Q: What is the starting design, and how does it sit on its target, a YokE-like PH domain-containing protein from Frankiaceae?

Target: MGAGLFVENPVSVTCFLRGAADAVPPRWSFGVLILDGRTLTWRSFYYCSRNRVTRLPSRLDVEQVREVRGAEKFKIKADLFRIVVCQSTSGRLELGLPALDVPLVRRAIQRDQGESFPVSG

Starting binder: SEEEEEREELFRMFEEWLESYFGRYADRRLIPRAIRKFMEMLRRAFRENPGKPPEILFLEVAVEALEAIENPEKMRRVLQ

A: This 80-residue minibinder docks through helices 1 and 3. Helix 1 runs from the target's Phe45 past its Ser12–Thr14 strand to Asp101, while helix 3 covers the target's Phe30, Lys77 and Leu80. All structures and binding outcomes here are computed, not measured.

Q: Does swapping the binder's Glu55 to Val, in helix 3, improve complementarity with the target?

A: No, predicted binding is about unchanged. Glu55 rests against the target's Phe45, and valine adds Phe30 without evident benefit. The starting design stays.

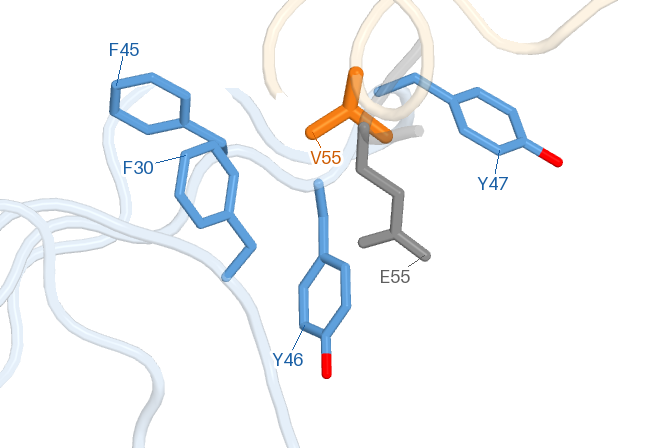
Glu55 to Val near the target's Phe30 and Phe45, with the old side chain gray, the new orange and target residues blue. Here and below, any dashes link polar atoms that lie close in one sampled model; the text goes by what most predictions agree on, which may be fewer bonds.

Q: Is the helix 3 mutant with Phe58 to Glu and Leu59 to Ile going to bind worse?

A: Yes, worse in the prediction. Position 58 keeps the target's Phe45 but loses Phe30, while 59 keeps Phe30 but loses Phe16. A charge beside aromatic rings may be costly, though either swap could be responsible.

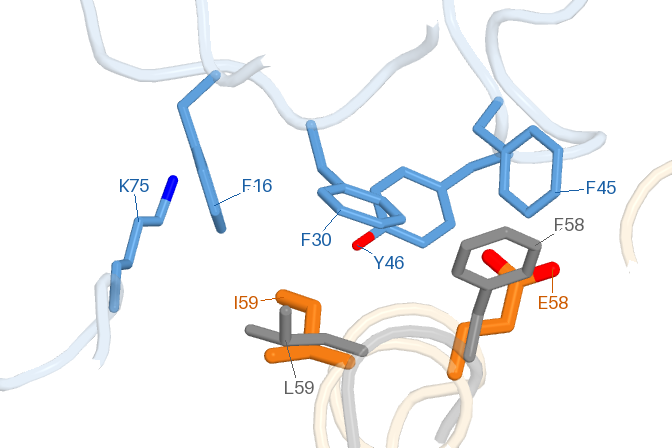
Phe58 to Glu and Leu59 to Ile near the target's Phe16, Phe30 and Phe45.

Q: After Leu10 to Val, in helix 1, does the binder bind more or less avidly?

A: More avidly, the model suggests. Both side chains touch the target's Phe45, and the binder's Trp17 actually loses packing against Thr14, so the contacts don't explain the gain. This becomes the best design so far.

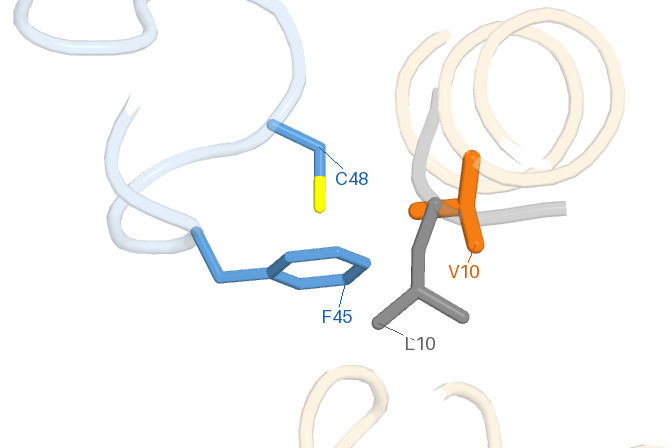
Leu10 to Val near the target's Phe45 and Cys48.

Q: Do Tyr21 to Lys, in helix 1, and Phe58 to Tyr improve the fit?

A: No, predicted binding is far worse, with no reliable docking. Tyr21 had touched the target's Val13, Leu100 and Asp101 and hydrogen-bonded to Asp101 and the Thr14 backbone; Phe58 lay against Phe30 and Phe45. The two effects can't be separated.

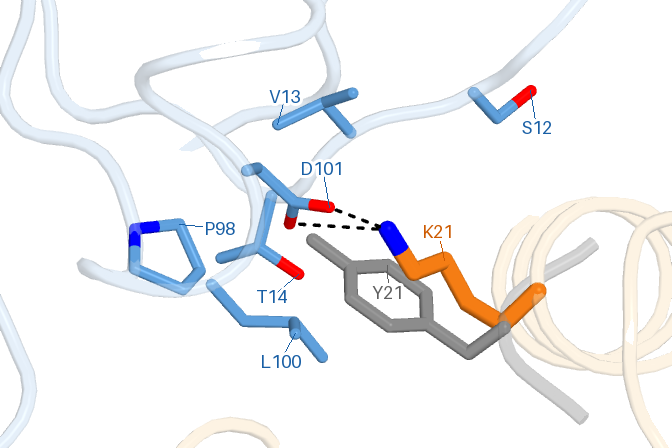
Tyr21 to Lys near the target's Val13, Thr14, Leu100 and Asp101.

Q: Will the mutant with Phe58 to Ala and Glu64 to Lys, both in helix 3, bind worse?

A: No, it is predicted to bind better. Ala58 keeps the target's Phe45 and gives up Phe30, while neither residue at 64 makes steady contact. Helix 1 also adjusts: Phe14 gains the target's Phe45, while Trp17 and Tyr21 lose hydrogen bonds to Thr14. Neither swap can be credited alone, and both carry forward.

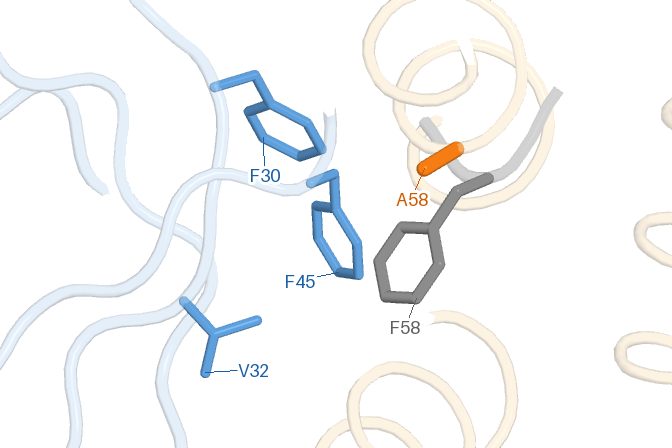
Phe58 to Ala near the target's Phe30, Val32 and Phe45.

Q: With Ser20 to Lys, in helix 1, is binding more or less avid?

A: Far less avid, by prediction, and the model cannot place the binder with confidence. Ser20 nestles against the target's Ser12 and hydrogen-bonds to its backbone. A long lysine probably cannot reproduce that short-range fit.

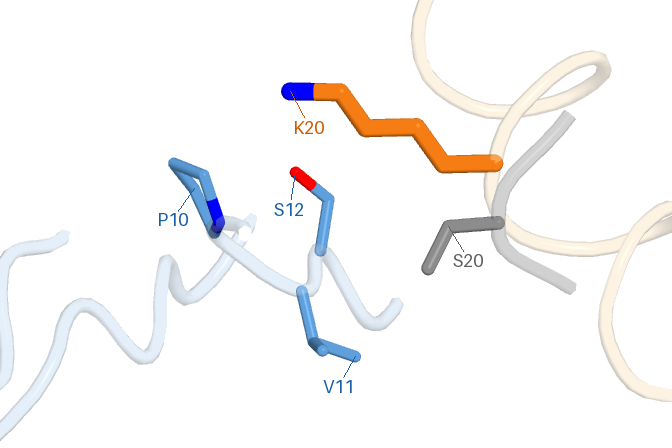
Ser20 to Lys near the target's Pro10, Val11 and Ser12.

Q: Do Phe14 to Tyr and Glu55 to Leu improve complementarity?

A: No, modelled binding falls sharply, leaving no dependable complex. The binder's Phe14 had touched the target's Phe45. Glu55, by now, contacts the target's Ser29, Phe30, Phe45 and Tyr46 and hydrogen-bonds to the Phe30 backbone, which a leucine side chain cannot do. Either swap may be at fault.

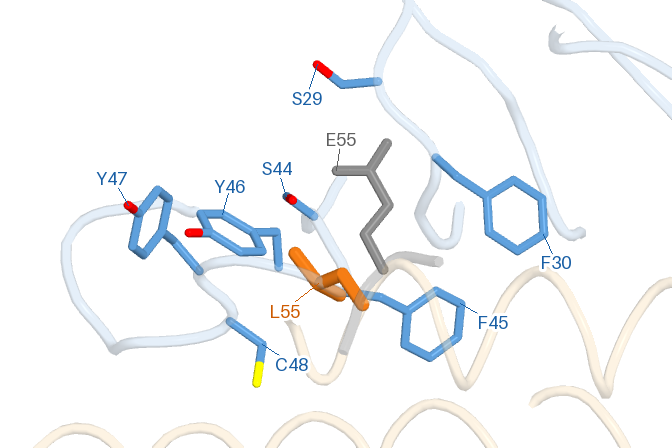
Glu55 to Leu, overlaid on the earlier design's pose, near the target's Ser29, Phe30, Phe45 and Tyr46.

Q: Is the mutant with Tyr21 to Pro and Val63 to Ala, in helix 3, going to bind worse?

A: Yes, far worse in the prediction, with no trustworthy placement. Tyr21 had leaned on the target's Asp101, and Val63 on Lys77. Proline tends to disrupt helices, making it a suspect, though alanine may contribute.

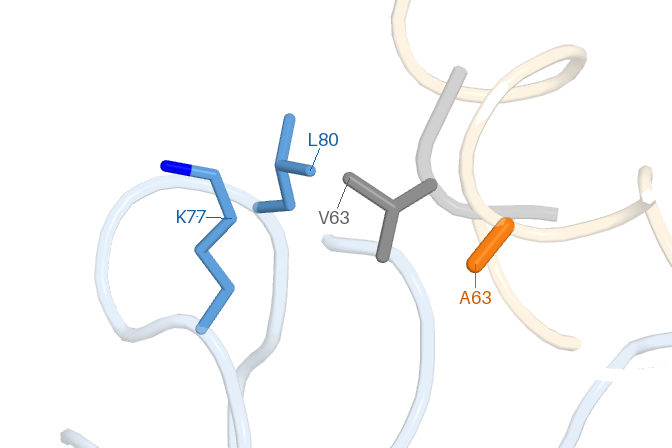
Val63 to Ala, overlaid on the earlier design's pose, near the target's Lys77 and Leu80.

Q: After Val63 to Thr, does the binder bind more or less avidly?

A: More avidly, according to the model. Threonine keeps the contact with the target's Lys77, and its similar shape with added polarity may suit that charged neighbor. The binder's Glu55 also trades its Phe45 contact for a salt bridge to the target's Lys75. This is now the best design so far.

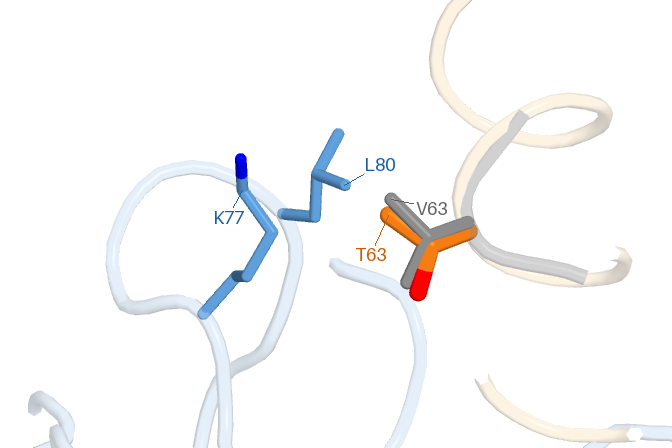
Val63 to Thr near the target's Lys77 and Leu80.

Q: Does Glu6 to Asn, in helix 1, improve the fit?

A: No, predicted binding hardly changes. Glu6 only grazes the target's Tyr46–Cys48 loop. Asparagine touches Ser49 and hydrogen-bonds to the Cys48 and Ser49 backbone, but such bonds may merely replace ones to water. Glu6 stays.

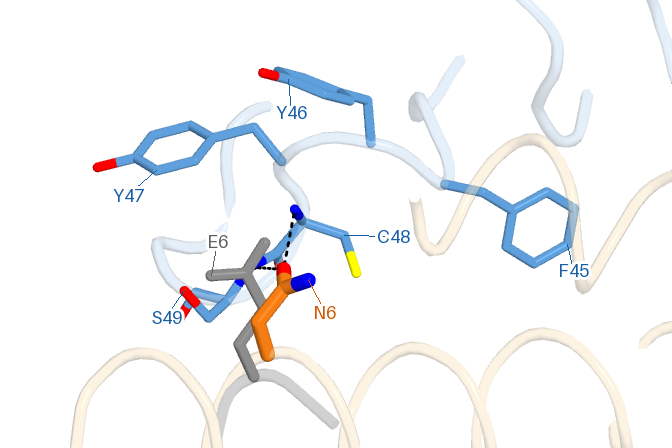
Glu6 to Asn near the target's Tyr46, Tyr47, Cys48 and Ser49.

Q: Will the Trp17 to Tyr mutant bind worse?

A: Yes, far worse is the prediction. Tryptophan spans the target's Ser12, Val13 and Thr14, whereas tyrosine reaches only Thr14, though it adds a hydrogen bond. The binder's Tyr21 gains contacts on that strand, but Glu55 loses its salt bridge. The indole's broad coverage seems hard to replace.

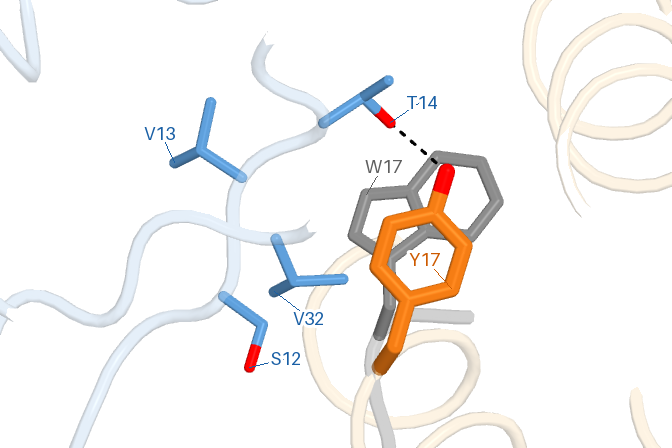
Trp17 to Tyr near the target's Ser12, Val13 and Thr14.

Q: After Glu70 to Arg, in helix 3, is binding more or less avid?

A: Apparently neither; computed binding looks unchanged. Glu70 skims the target's Leu80 and Leu100. Arginine settles against Leu80 and hydrogen-bonds to the Asp79 backbone, perhaps too peripherally to matter. The swap isn't kept.

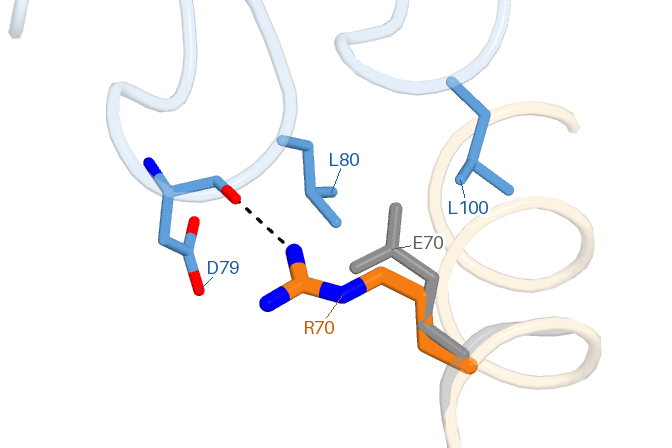
Glu70 to Arg near the target's Asp79, Leu80 and Leu100.

Q: Does Glu67 to Trp, in helix 3, improve complementarity?

A: No, predicted binding stays about level. Glu67 forms a salt bridge with the target's Lys77 and touches Leu80; tryptophan lies against both. Added packing may offset the loss of that bridge and of the one from the binder's Glu55. Glu67 stays.

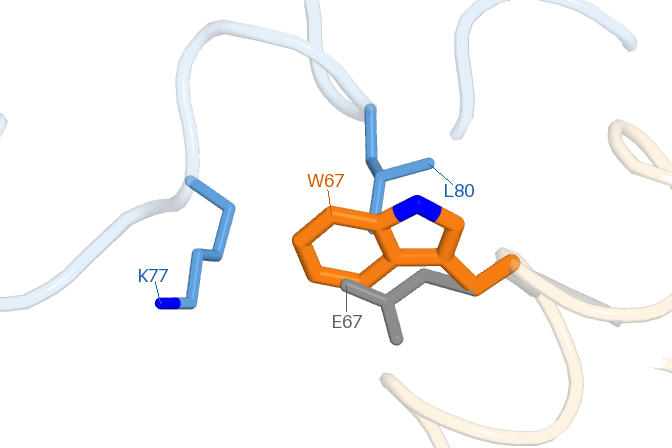
Glu67 to Trp near the target's Lys77 and Leu80.

Q: Is the mutant with Ser20 to Ala and Glu55 to Met going to bind worse?

A: Yes, it is expected to bind far worse, and its docking is uncertain. The swaps remove side chains that hydrogen-bond to the target's backbone at Ser12 and Phe30, along with the salt bridge to Lys75. Either loss could matter.

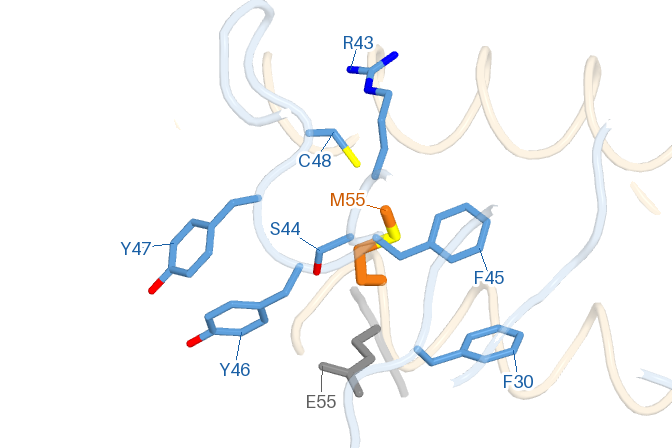
Glu55 to Met, overlaid on the earlier design's pose, near the target's Phe30, Phe45 and Tyr46.

Q: With Tyr21 to Asn, does the binder bind more or less avidly?

A: Far less avidly, the model suggests, with no settled binding position. Tyr21's only steady contact here is the target's Asp101, which hardly explains so large a drop. Its ring may fill space or support the binder's fold in a way asparagine cannot.

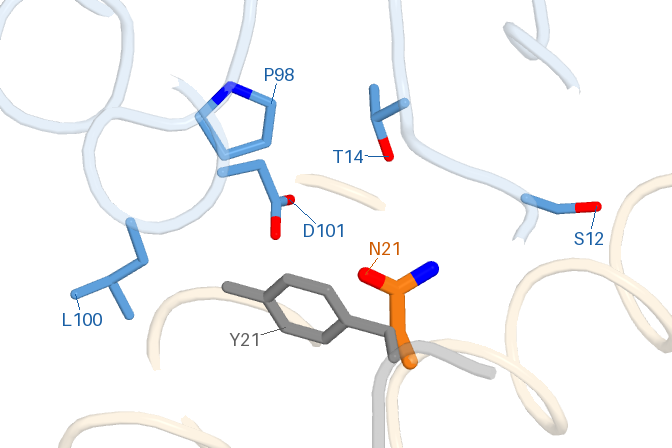
Tyr21 to Asn near the target's Thr14, Leu100 and Asp101.

Q: Do Tyr21 to Lys and Glu67 to Trp together improve the fit?

A: No, predicted binding worsens greatly, without a credible complex. Trp67 alone was tolerated beside the target's Lys77, which points to Lys21. A possible charge pair with the target's Asp101 seems no substitute for the ring.

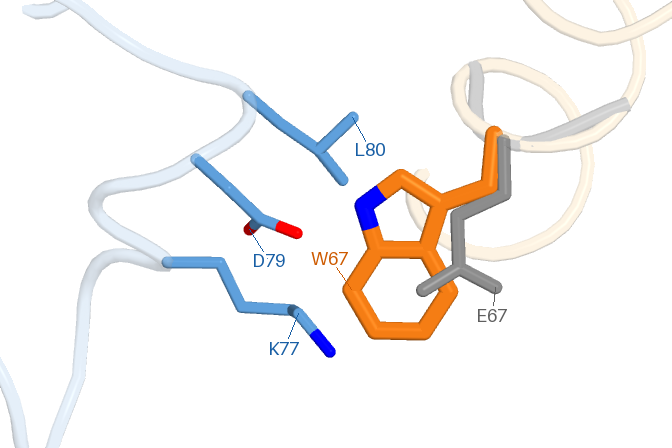
Glu67 to Trp, overlaid on the earlier design's pose, near the target's Lys77, Asp79 and Leu80.

Q: Will the mutant with Ser20 to Val and Glu67 to Ile bind worse?

A: Yes, far worse by prediction, and no docking is convincing. Valine cannot hydrogen-bond to the target's Ser12 backbone, nor isoleucine form a salt bridge with Lys77. Since position 67 tolerated losing its charge before, Val20 is the likelier cause.

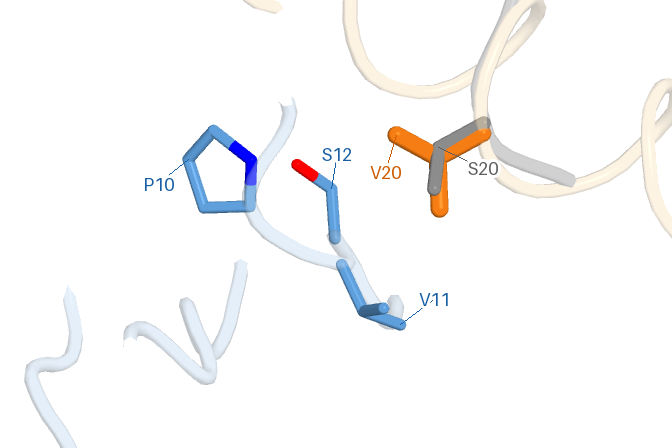
Ser20 to Val, overlaid on the earlier design's pose, near the target's Pro10, Val11 and Ser12.

Q: After Glu16 to Asp and Trp17 to Tyr, is binding more or less avid?

A: Far less avid in the model. Glu16 just brushes the target's Ser12, and aspartate makes no steady contact. Tyr17 again holds Thr14 but loses Ser12 and Val13. Its similar showing alone suggests it accounts for the drop.

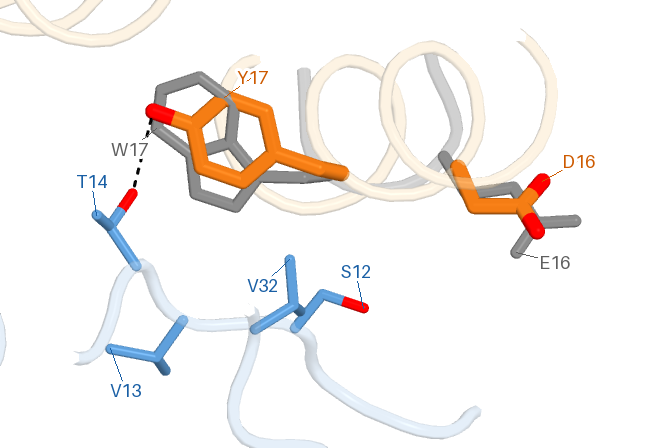
Glu16 to Asp and Trp17 to Tyr near the target's Ser12, Val13 and Thr14.

Q: Does Leu59 to Met improve complementarity?

A: No, predicted binding is about the same. Both hydrophobic side chains contact the target's Phe16 and Phe30, so they appear interchangeable. Leu59 stays.

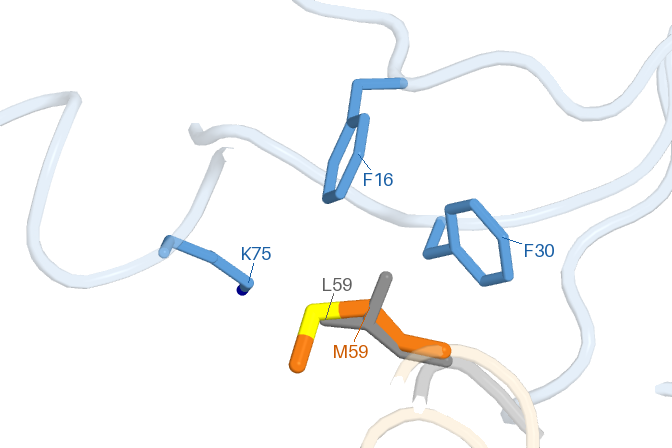
Leu59 to Met near the target's Phe16, Phe30 and Lys75.

Q: Which design comes out best overall?

A: The one carrying Leu10 to Val, Phe58 to Ala, Val63 to Thr and Glu64 to Lys. It is predicted to bind far better than the start, with a confidently modelled interface.

Final binder: SEEEEEREEVFRMFEEWLESYFGRYADRRLIPRAIRKFMEMLRRAFRENPGKPPEILALEVATKALEAIENPEKMRRVLQ

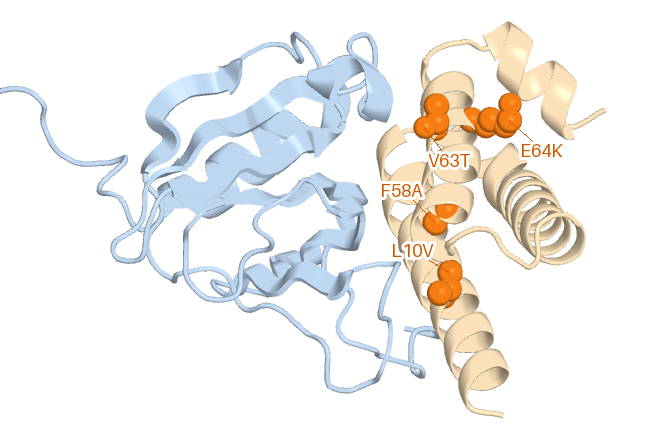
The final complex, with the target pale blue, the binder pale orange and side chains that differ from the start as orange spheres.

Q: What does this target want from a binder?

A: On helix 1, the predictions favor a broad Trp17 across the target's Ser12–Thr14 strand, a small hydrogen-bonding Ser20 at its Ser12, and an aromatic Tyr21 by its Asp101. The binder's Arg24 and Tyr25 also engage Asp101, though neither is varied.

Around the target's Phe16, Phe30 and Phe45, they favor hydrophobic residues, not necessarily large ones: Val10, Met13, Phe14, Leu or Met at 59, and Ala58, which arrives only alongside Lys64. Thr63 suits the target's Lys77. Glu55 pairs with the target's Lys75 in the final model, although valine is tolerated there in the starting design.

The predictions argue against replacing the binder's Trp17, Ser20 or Tyr21, and show little reward for new contacts at positions 6, 67 and 70.